Researcher: The target is a thiosulfate:glutathione sulfurtransferase-like protein from Neopterygii.

Target sequence: MASTVPLDISYADLKALLEKNQGVFLVDVRSKEEVDRGRIPGSINIPLDTVEAALKMDPADFTHKYGISKPPLDAPHLVFHCQMGRRGAVARDKARQLGYVSAQNYPGAYSEWAAKTKK

Starting minibinder: SREERKELREALREAQRELRAIIREYNRFQRINGEIYIAALKRAKREGTPEAKYAARRMRRYMKRGERYYDRRIQKALRKVERAKRALQ

A model of the two together, with the target as the first chain:
């Protein structure tokens, strides 16, 4: 099924989803070391090289490993991000190839988020 | 043949290792430089001076050039992995 959901999501739209508790699955594909130094609140860390395996994982195994329910294939708000935008786009493309038809990338990523949040 | 299939599986594993190695290099690049860039962005926002804005723009260009370099390498490695997977089908 072809998706009409845009490939990218803006800072403002992501922030609104997070603030309004709109059921977003926010996946940070940076390395653990990067995430340990700072992360977007509510994100889960699935490093880029493990994203395909994570999304193919049995839902029970996913929950055991990541502590949240596995996103359904038709999840309306599955968002990937990284540090500067490109790793997140790679993950989004893989997710869409696996059937996550509405997967998006947040291109401003952690750099934009960190700069725009309060000191 | 069985030997051909063994060679194809080995080619797939090699392509996958290459992809992971490039991703590790990219992660290291981003980790080292990412905090410098965030600091430059915050300084530019806080100070608003041409000097601070220039430093942030220069760092952004450096980061974007690195992103394009690694994106090209990742896309090439991904195509190699996909070709190897297709050969095994």
């Amino acid at each position: 099924m072809a998706s009409t959901v845009p490939l990218d999501i803006s800072y403002a739209d992501l922030k609104a989803l997070l603030e309004k508790n709109q059921g977003v699955f926010l996946v940070d594909v940076r390395s653990k070391e990067e995430v340990d130094r700072g992360r977007i609140p509510g994100s889960i860390n699935i490093p880029l090289d493990t994203v395909e395996a994570a999304l193919k994982m049995d839902p029970a195994d996913f929950t055991h490993k990541y502590g949240i329910s596995k996103p359904p294939l038709d999840a309306p708000h599955l968002v990937f991000h990284c540090q500067m935008g490109r790793r997140g786009a790679v993950a989004r493309d893989k997710a869409r190839q696996l059937g996550y038809v509405s997967a998006q990338n947040y291109p401003g990523a952690y750099s934009e988020w960190a700069a725009k949040t309060k000191k | 043949s069985r030997e051909e299939r063994k060679e194809l599986r080995e080619a797939l594993r090699e392509a996958q290792r290459e992809l992971r190695a490039i991703i590790r290099e990219y992660n290291r690049f981003q980790r080292i430089n990412g905090e410098i860039y965030i600091a430059a962005l915050k300084r530019a926002k806080r100070e608003g001076t041409p000097e601070a804005k220039y430093a942030a723009r220069r760092m952004r260009r450096y980061m974007k050039r690195g992103e394009r370099y690694y994106d090209r390498r990742i896309q090439k490695a991904l195509r190699k992995v996909e070709r190897a997977k297709r050969a095994l089908q």

Modeller: All the structures and effects discussed here come from computation, and none is measured by experiment.

Researcher: The first candidate is N27D. The binder's Asn27 rests against target Ser31 and hydrogen-bonds to target Arg87. How does aspartate fare?

Modeller: It is predicted to bind far worse, and no reliable pose emerges. A negative charge beside an arginine looks attractive, but the site may depend on a neutral amide, which can donate hydrogen bonds as well as accept them. The starting design remains the parent.

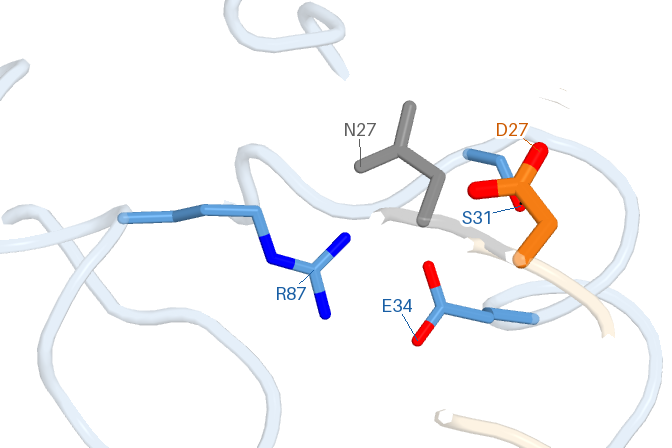
N27D with target Ser31, Glu34 and Arg87, showing the old side chain in gray, the new one in orange and target residues in blue. These views use one predicted model apiece and draw its polar contacts as dashes; the discussion ignores those that don't recur across predictions.

Researcher: What about N27H, replacing that same asparagine beside target Ser31 and Arg87?

Modeller: The calculation strongly disfavors it and cannot place the binder with confidence. Histidine can donate and accept hydrogen bonds, so the two swaps together suggest that asparagine's size and geometry matter too.

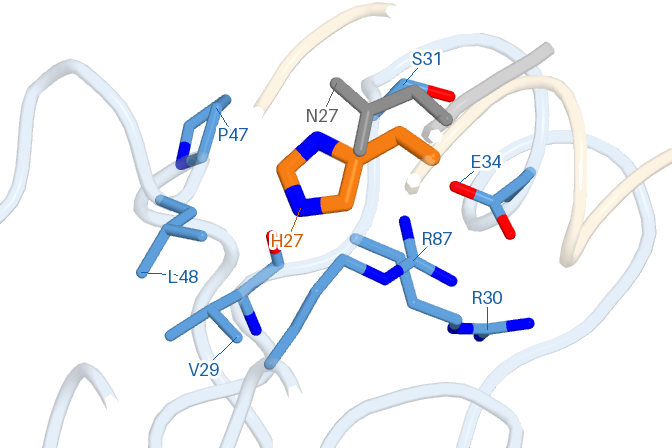
N27H laid onto the parent's pose, with target residues including Ser31, Glu34, Leu48 and Arg87.

Researcher: Next is Y26R/E82G. Binder Tyr26 lies against target Arg87, and Glu82, on the binder's second helix, forms a salt bridge with target Lys94.

Modeller: The pair is expected to hurt badly, leaving the binding mode uncertain. Arginine could repel target Arg87, and glycine tends to weaken helices, but neither effect is isolated here.

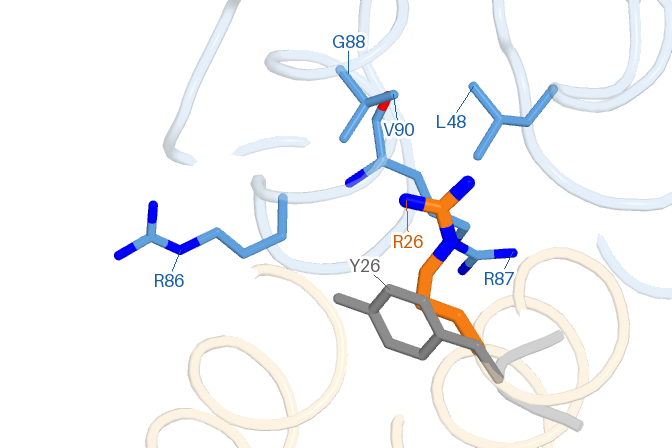
Y26R overlaid on the parent's pose, near target Leu48, Arg86, Arg87 and Val90.

Researcher: And Y26W alone, changing the ring that meets target Arg87?

Modeller: On this parent it is predicted to destabilize the complex greatly. There is no dependable pose, so the contacts cannot tell us why.

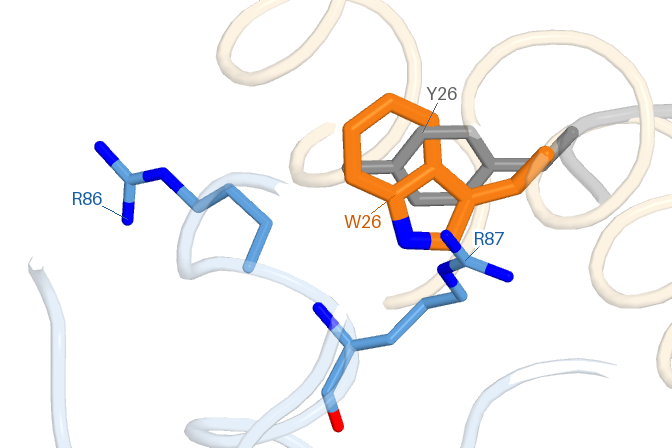
Y26W placed on the parent's pose beside target Arg86 and Arg87.

Researcher: R31E reverses a charge on the first helix, where binder Arg31 touches target Glu33. What happens?

Modeller: This candidate is predicted to bind far better and becomes the parent. Binder Glu31 hydrogen-bonds to target Ser31 and lies against target Glu33 and Glu34. The new bond may outweigh the repulsion from those acids, and nearby target Arg37 may prefer glutamate to another positive charge.

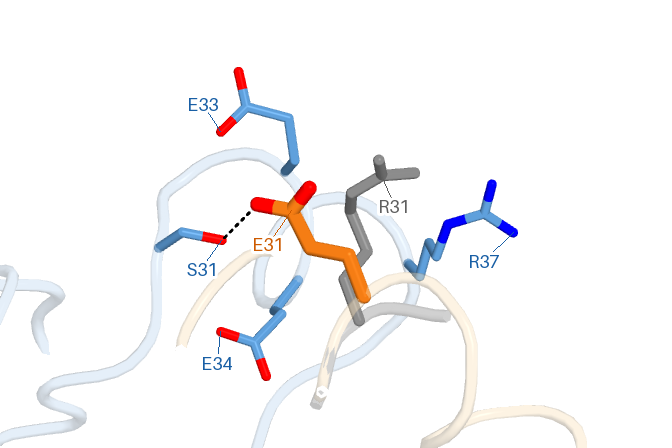
R31E among target Ser31, Glu33, Glu34 and Arg37.

Researcher: Farther along that helix, Leu41 contacts target Ser111 and Ala115. What does L41R do?

Modeller: It is computed to be highly unfavorable. The arginine still reaches Ala115 but loses Ser111. These small residues on a target helix probably suit a compact nonpolar partner better than a long, charged one.

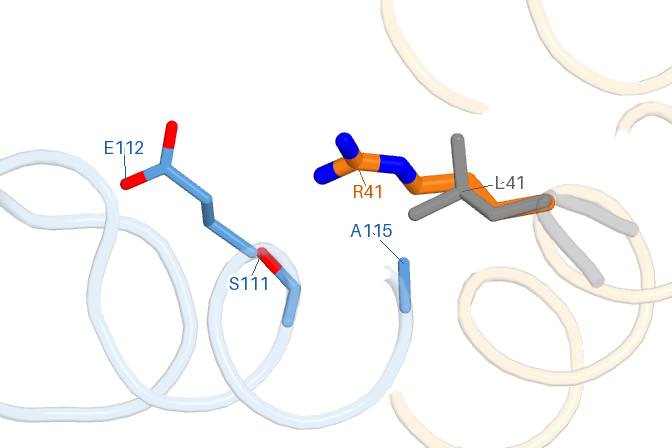
L41R beside target Ser111, Glu112 and Ala115.

Researcher: Consider E67F on the second helix. Binder Glu67 sits against target Met84 and Arg86 and hydrogen-bonds to the target backbone at Gly85 and Arg86.

Modeller: Predicted binding is much worse, with no well-defined pose. Phenylalanine might seem a good neighbor for methionine, but its ring cannot replace the hydrogen bonds to the backbone, which is the likely cost.

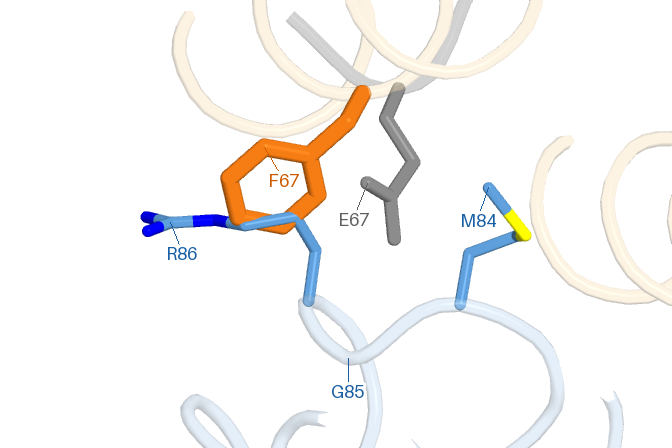
E67F superimposed on the parent's pose at target Met84, Gly85 and Arg86.

Researcher: Q30N shortens a binder side chain that touches target Gln83 and Arg87. How does that compare?

Modeller: It is favored by the calculation, so the parent now carries Q30N/R31E. Asn30 keeps both neighbors, while binder Lys64 loses its contact with target Met84. The shorter amide may fit with less loss of flexibility, though the contacts themselves do not explain the gain.

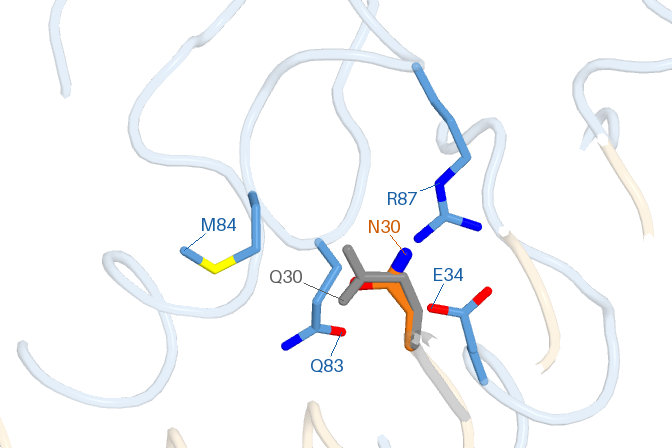
Q30N with target Glu34, Gln83, Met84 and Arg87.

Researcher: What about R68Y? Binder Arg68 has no lasting contact with the target.

Modeller: That swap is expected to hurt a great deal. The tyrosine only grazes target Arg86, but other contacts shift. Binder Ile23 leaves target Leu48 and Asp49, binder Glu31 trades its hydrogen bond to target Ser31 for a salt bridge with target Arg37, and binder Lys64 bonds to the backbone of target Met84. The rearrangement seems to cost more than the new bonds repay.

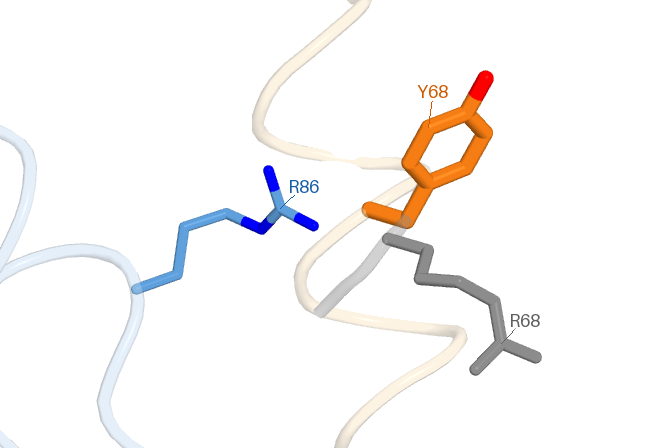
R68Y next to target Arg86.

Researcher: I23L exchanges isomers where binder Ile23 meets Leu48 and Asp49 in a target loop. What is the prediction?

Modeller: The complex is predicted to be strongly destabilized. Leucine touches the same residues, and binder Lys85 is no longer close to the like charge of target Lys56, so the contacts offer no explanation. Isoleucine's branching may simply match this surface better.

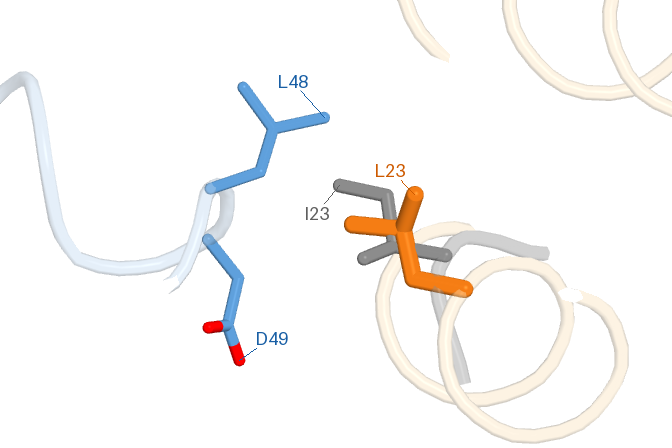
I23L at target Leu48 and Asp49.

Researcher: Take Y26Q/E82Q, which puts amides in place of the binder tyrosine on target Arg87 and the glutamate paired with target Lys94.

Modeller: The calculation heavily disfavors it. Gln26 scarcely reaches Arg87, and Gln82 has no steady partner. Binder Asn27 and Asn30 gain hydrogen bonds to target Ser31 and Glu34, respectively, but binder Ile23 comes away from target Leu48 and Asp49. Losing the aromatic ring may unseat this part of the first helix, although the two swaps cannot be separated.

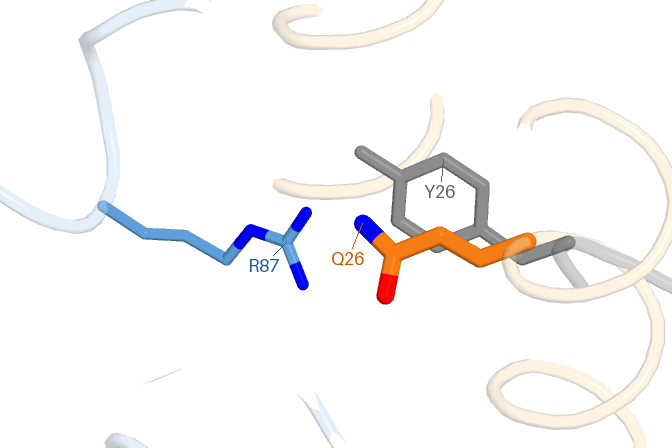
Y26Q beside target Arg87, with the parent binder laid onto the new pose.

Researcher: How about E67P? In this parent, Glu67 contacts target Met84 and Arg86 and hydrogen-bonds to the latter's backbone.

Modeller: It is computed to be very unfavorable, and the binder's placement is uncertain. Proline removes the carboxylate and can distort a helix, and either could contribute.

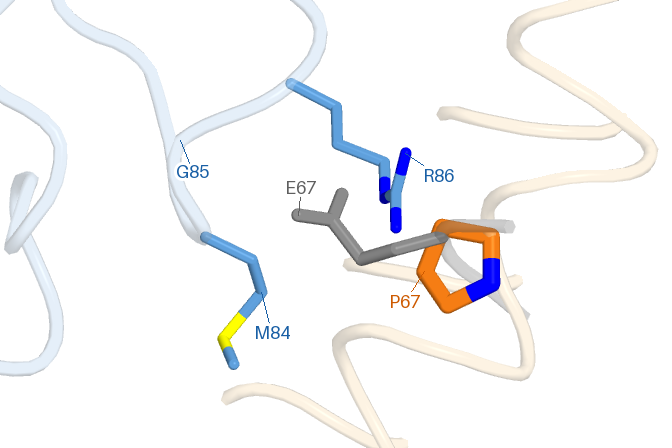
E67P with target Met84, Gly85 and Arg86.

Researcher: L41F/R68K changes binder Leu41, now touching target Ala115, and binder Arg68, which still lacks a steady target partner.

Modeller: This candidate is predicted to bind far worse and yields no trustworthy pose. Together with L41R, it hints that position 41 has little tolerance for larger side chains. However, R68Y shows that position 68 is sensitive too, so the blame stays unassigned.

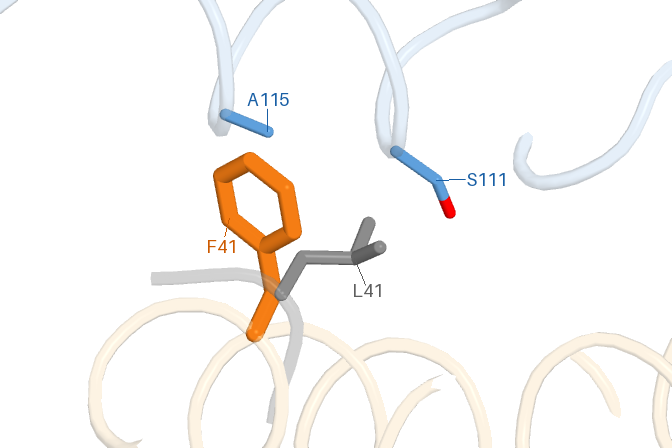
L41F laid onto the parent's pose near target Ser111 and Ala115.

Researcher: And R20A/E67M? Binder Arg20 only brushes target Asp49, while binder Glu67 lies against target Met84 and Arg86 and bonds to the Arg86 backbone.

Modeller: Together they are expected to hurt severely, with no settled binding mode. Methionine has roughly glutamate's reach without its strong hydrogen-bond acceptors. That fits the other swaps at position 67, though R20A may add a cost of its own.

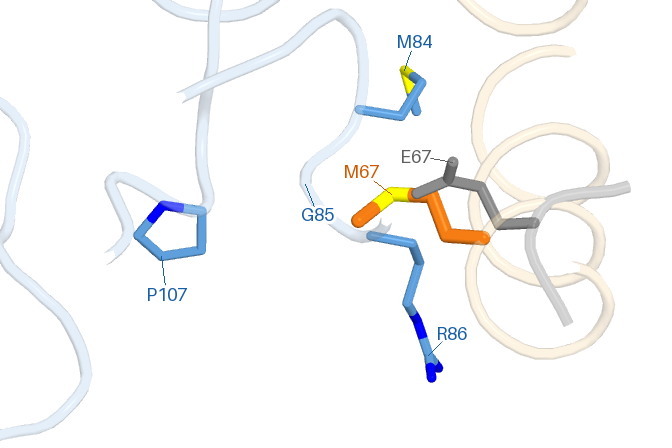
E67M overlaid on the parent's pose with target Met84, Gly85, Arg86 and Pro107.

Researcher: Next is Y26W/K85E. Binder Tyr26 rests on target Arg87. Binder Lys85 forms a salt bridge with target Glu52 and also sits near the like charges of target Lys56 and Lys94.

Modeller: The pair is predicted to stabilize the complex and is carried into the parent. Trp26 spans target Arg86 and Arg87, and binder Glu67 regains its hydrogen bond to the backbone of target Gly85. Against that, binder Glu85 now faces the like charge of target Glu52, and binder Glu82 loses its salt bridge with target Lys94.

Broader contact with the arginines may help, as may removing a positive charge near the lysines. Y26W alone is strongly disfavored on the starting design, so its effect appears to depend on K85E, Q30N/R31E or both. Neither new swap can take sole credit.

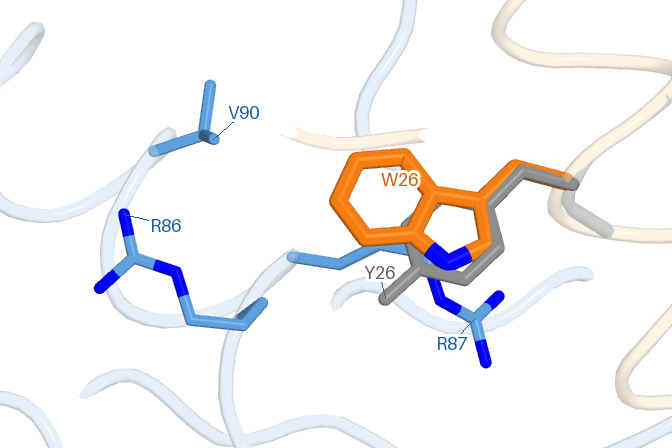
Y26W with target Arg86, Arg87 and Val90.

Researcher: What does E67V do? Binder Glu67 touches target Met84 and Arg86 and again bonds to the target backbone at both Gly85 and Arg86.

Modeller: It is strongly disfavored by the calculation, and no convincing pose results. Valine is short, nonpolar and a poor helix former. As with the other replacements here, the likely loss is the carboxylate's hold on the target backbone.

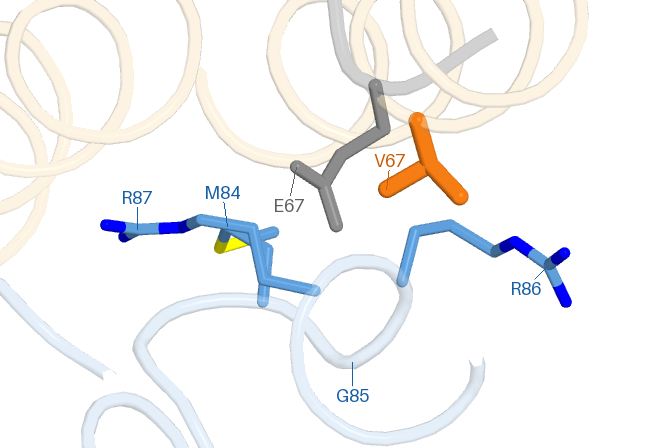
E67V placed on the parent's pose near target Met84, Gly85, Arg86 and Arg87.

Researcher: Which candidate ranks best overall?

Modeller: The one carrying Y26W/Q30N/R31E/K85E. It is predicted to bind far better than the starting design, and its interface is modelled with confidence.

Its sequence: SREERKELREALREAQRELRAIIREWNRFNEINGEIYIAALKRAKREGTPEAKYAARRMRRYMKRGERYYDRRIQKALRKVERAERALQ

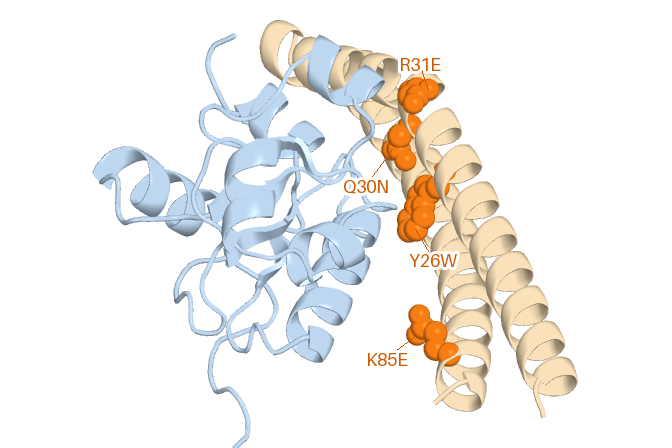
The whole final complex, with the target in pale blue, the binder in pale orange and the side chains changed by Y26W/Q30N/R31E/K85E as orange spheres.

Researcher: So what does this target want from a binder?

Modeller: The predictions favor a binder that engages the target's Gln83 to Arg87 stretch from two helices. On the first, they favor small neutral amides at 27 and 30, glutamate at 31 to bond with target Ser31, and isoleucine at 23 against target Leu48 and Asp49. Position 26 appears to want an aromatic ring, with tryptophan favored only alongside the other retained swaps. Farther along, binder Tyr37, Ile38 and Leu41 cover the target helix from Tyr110 to Ala115, though only Leu41 is varied here.

On the second helix, the predictions consistently favor Glu67, which bonds to the target backbone. Binder Met63 meets target Met84, binder Asp71 pairs with target Arg86, and binder Ile74 touches target Val90, but no swap tests these contacts.

The calculations advise against nonpolar replacements at 67, aspartate or histidine at 27, leucine at 23, arginine at 41 and tyrosine at 68. They also caution against judging by charge pairing alone, since the favored design places glutamates near target acids while keeping its close packing and hydrogen bonds.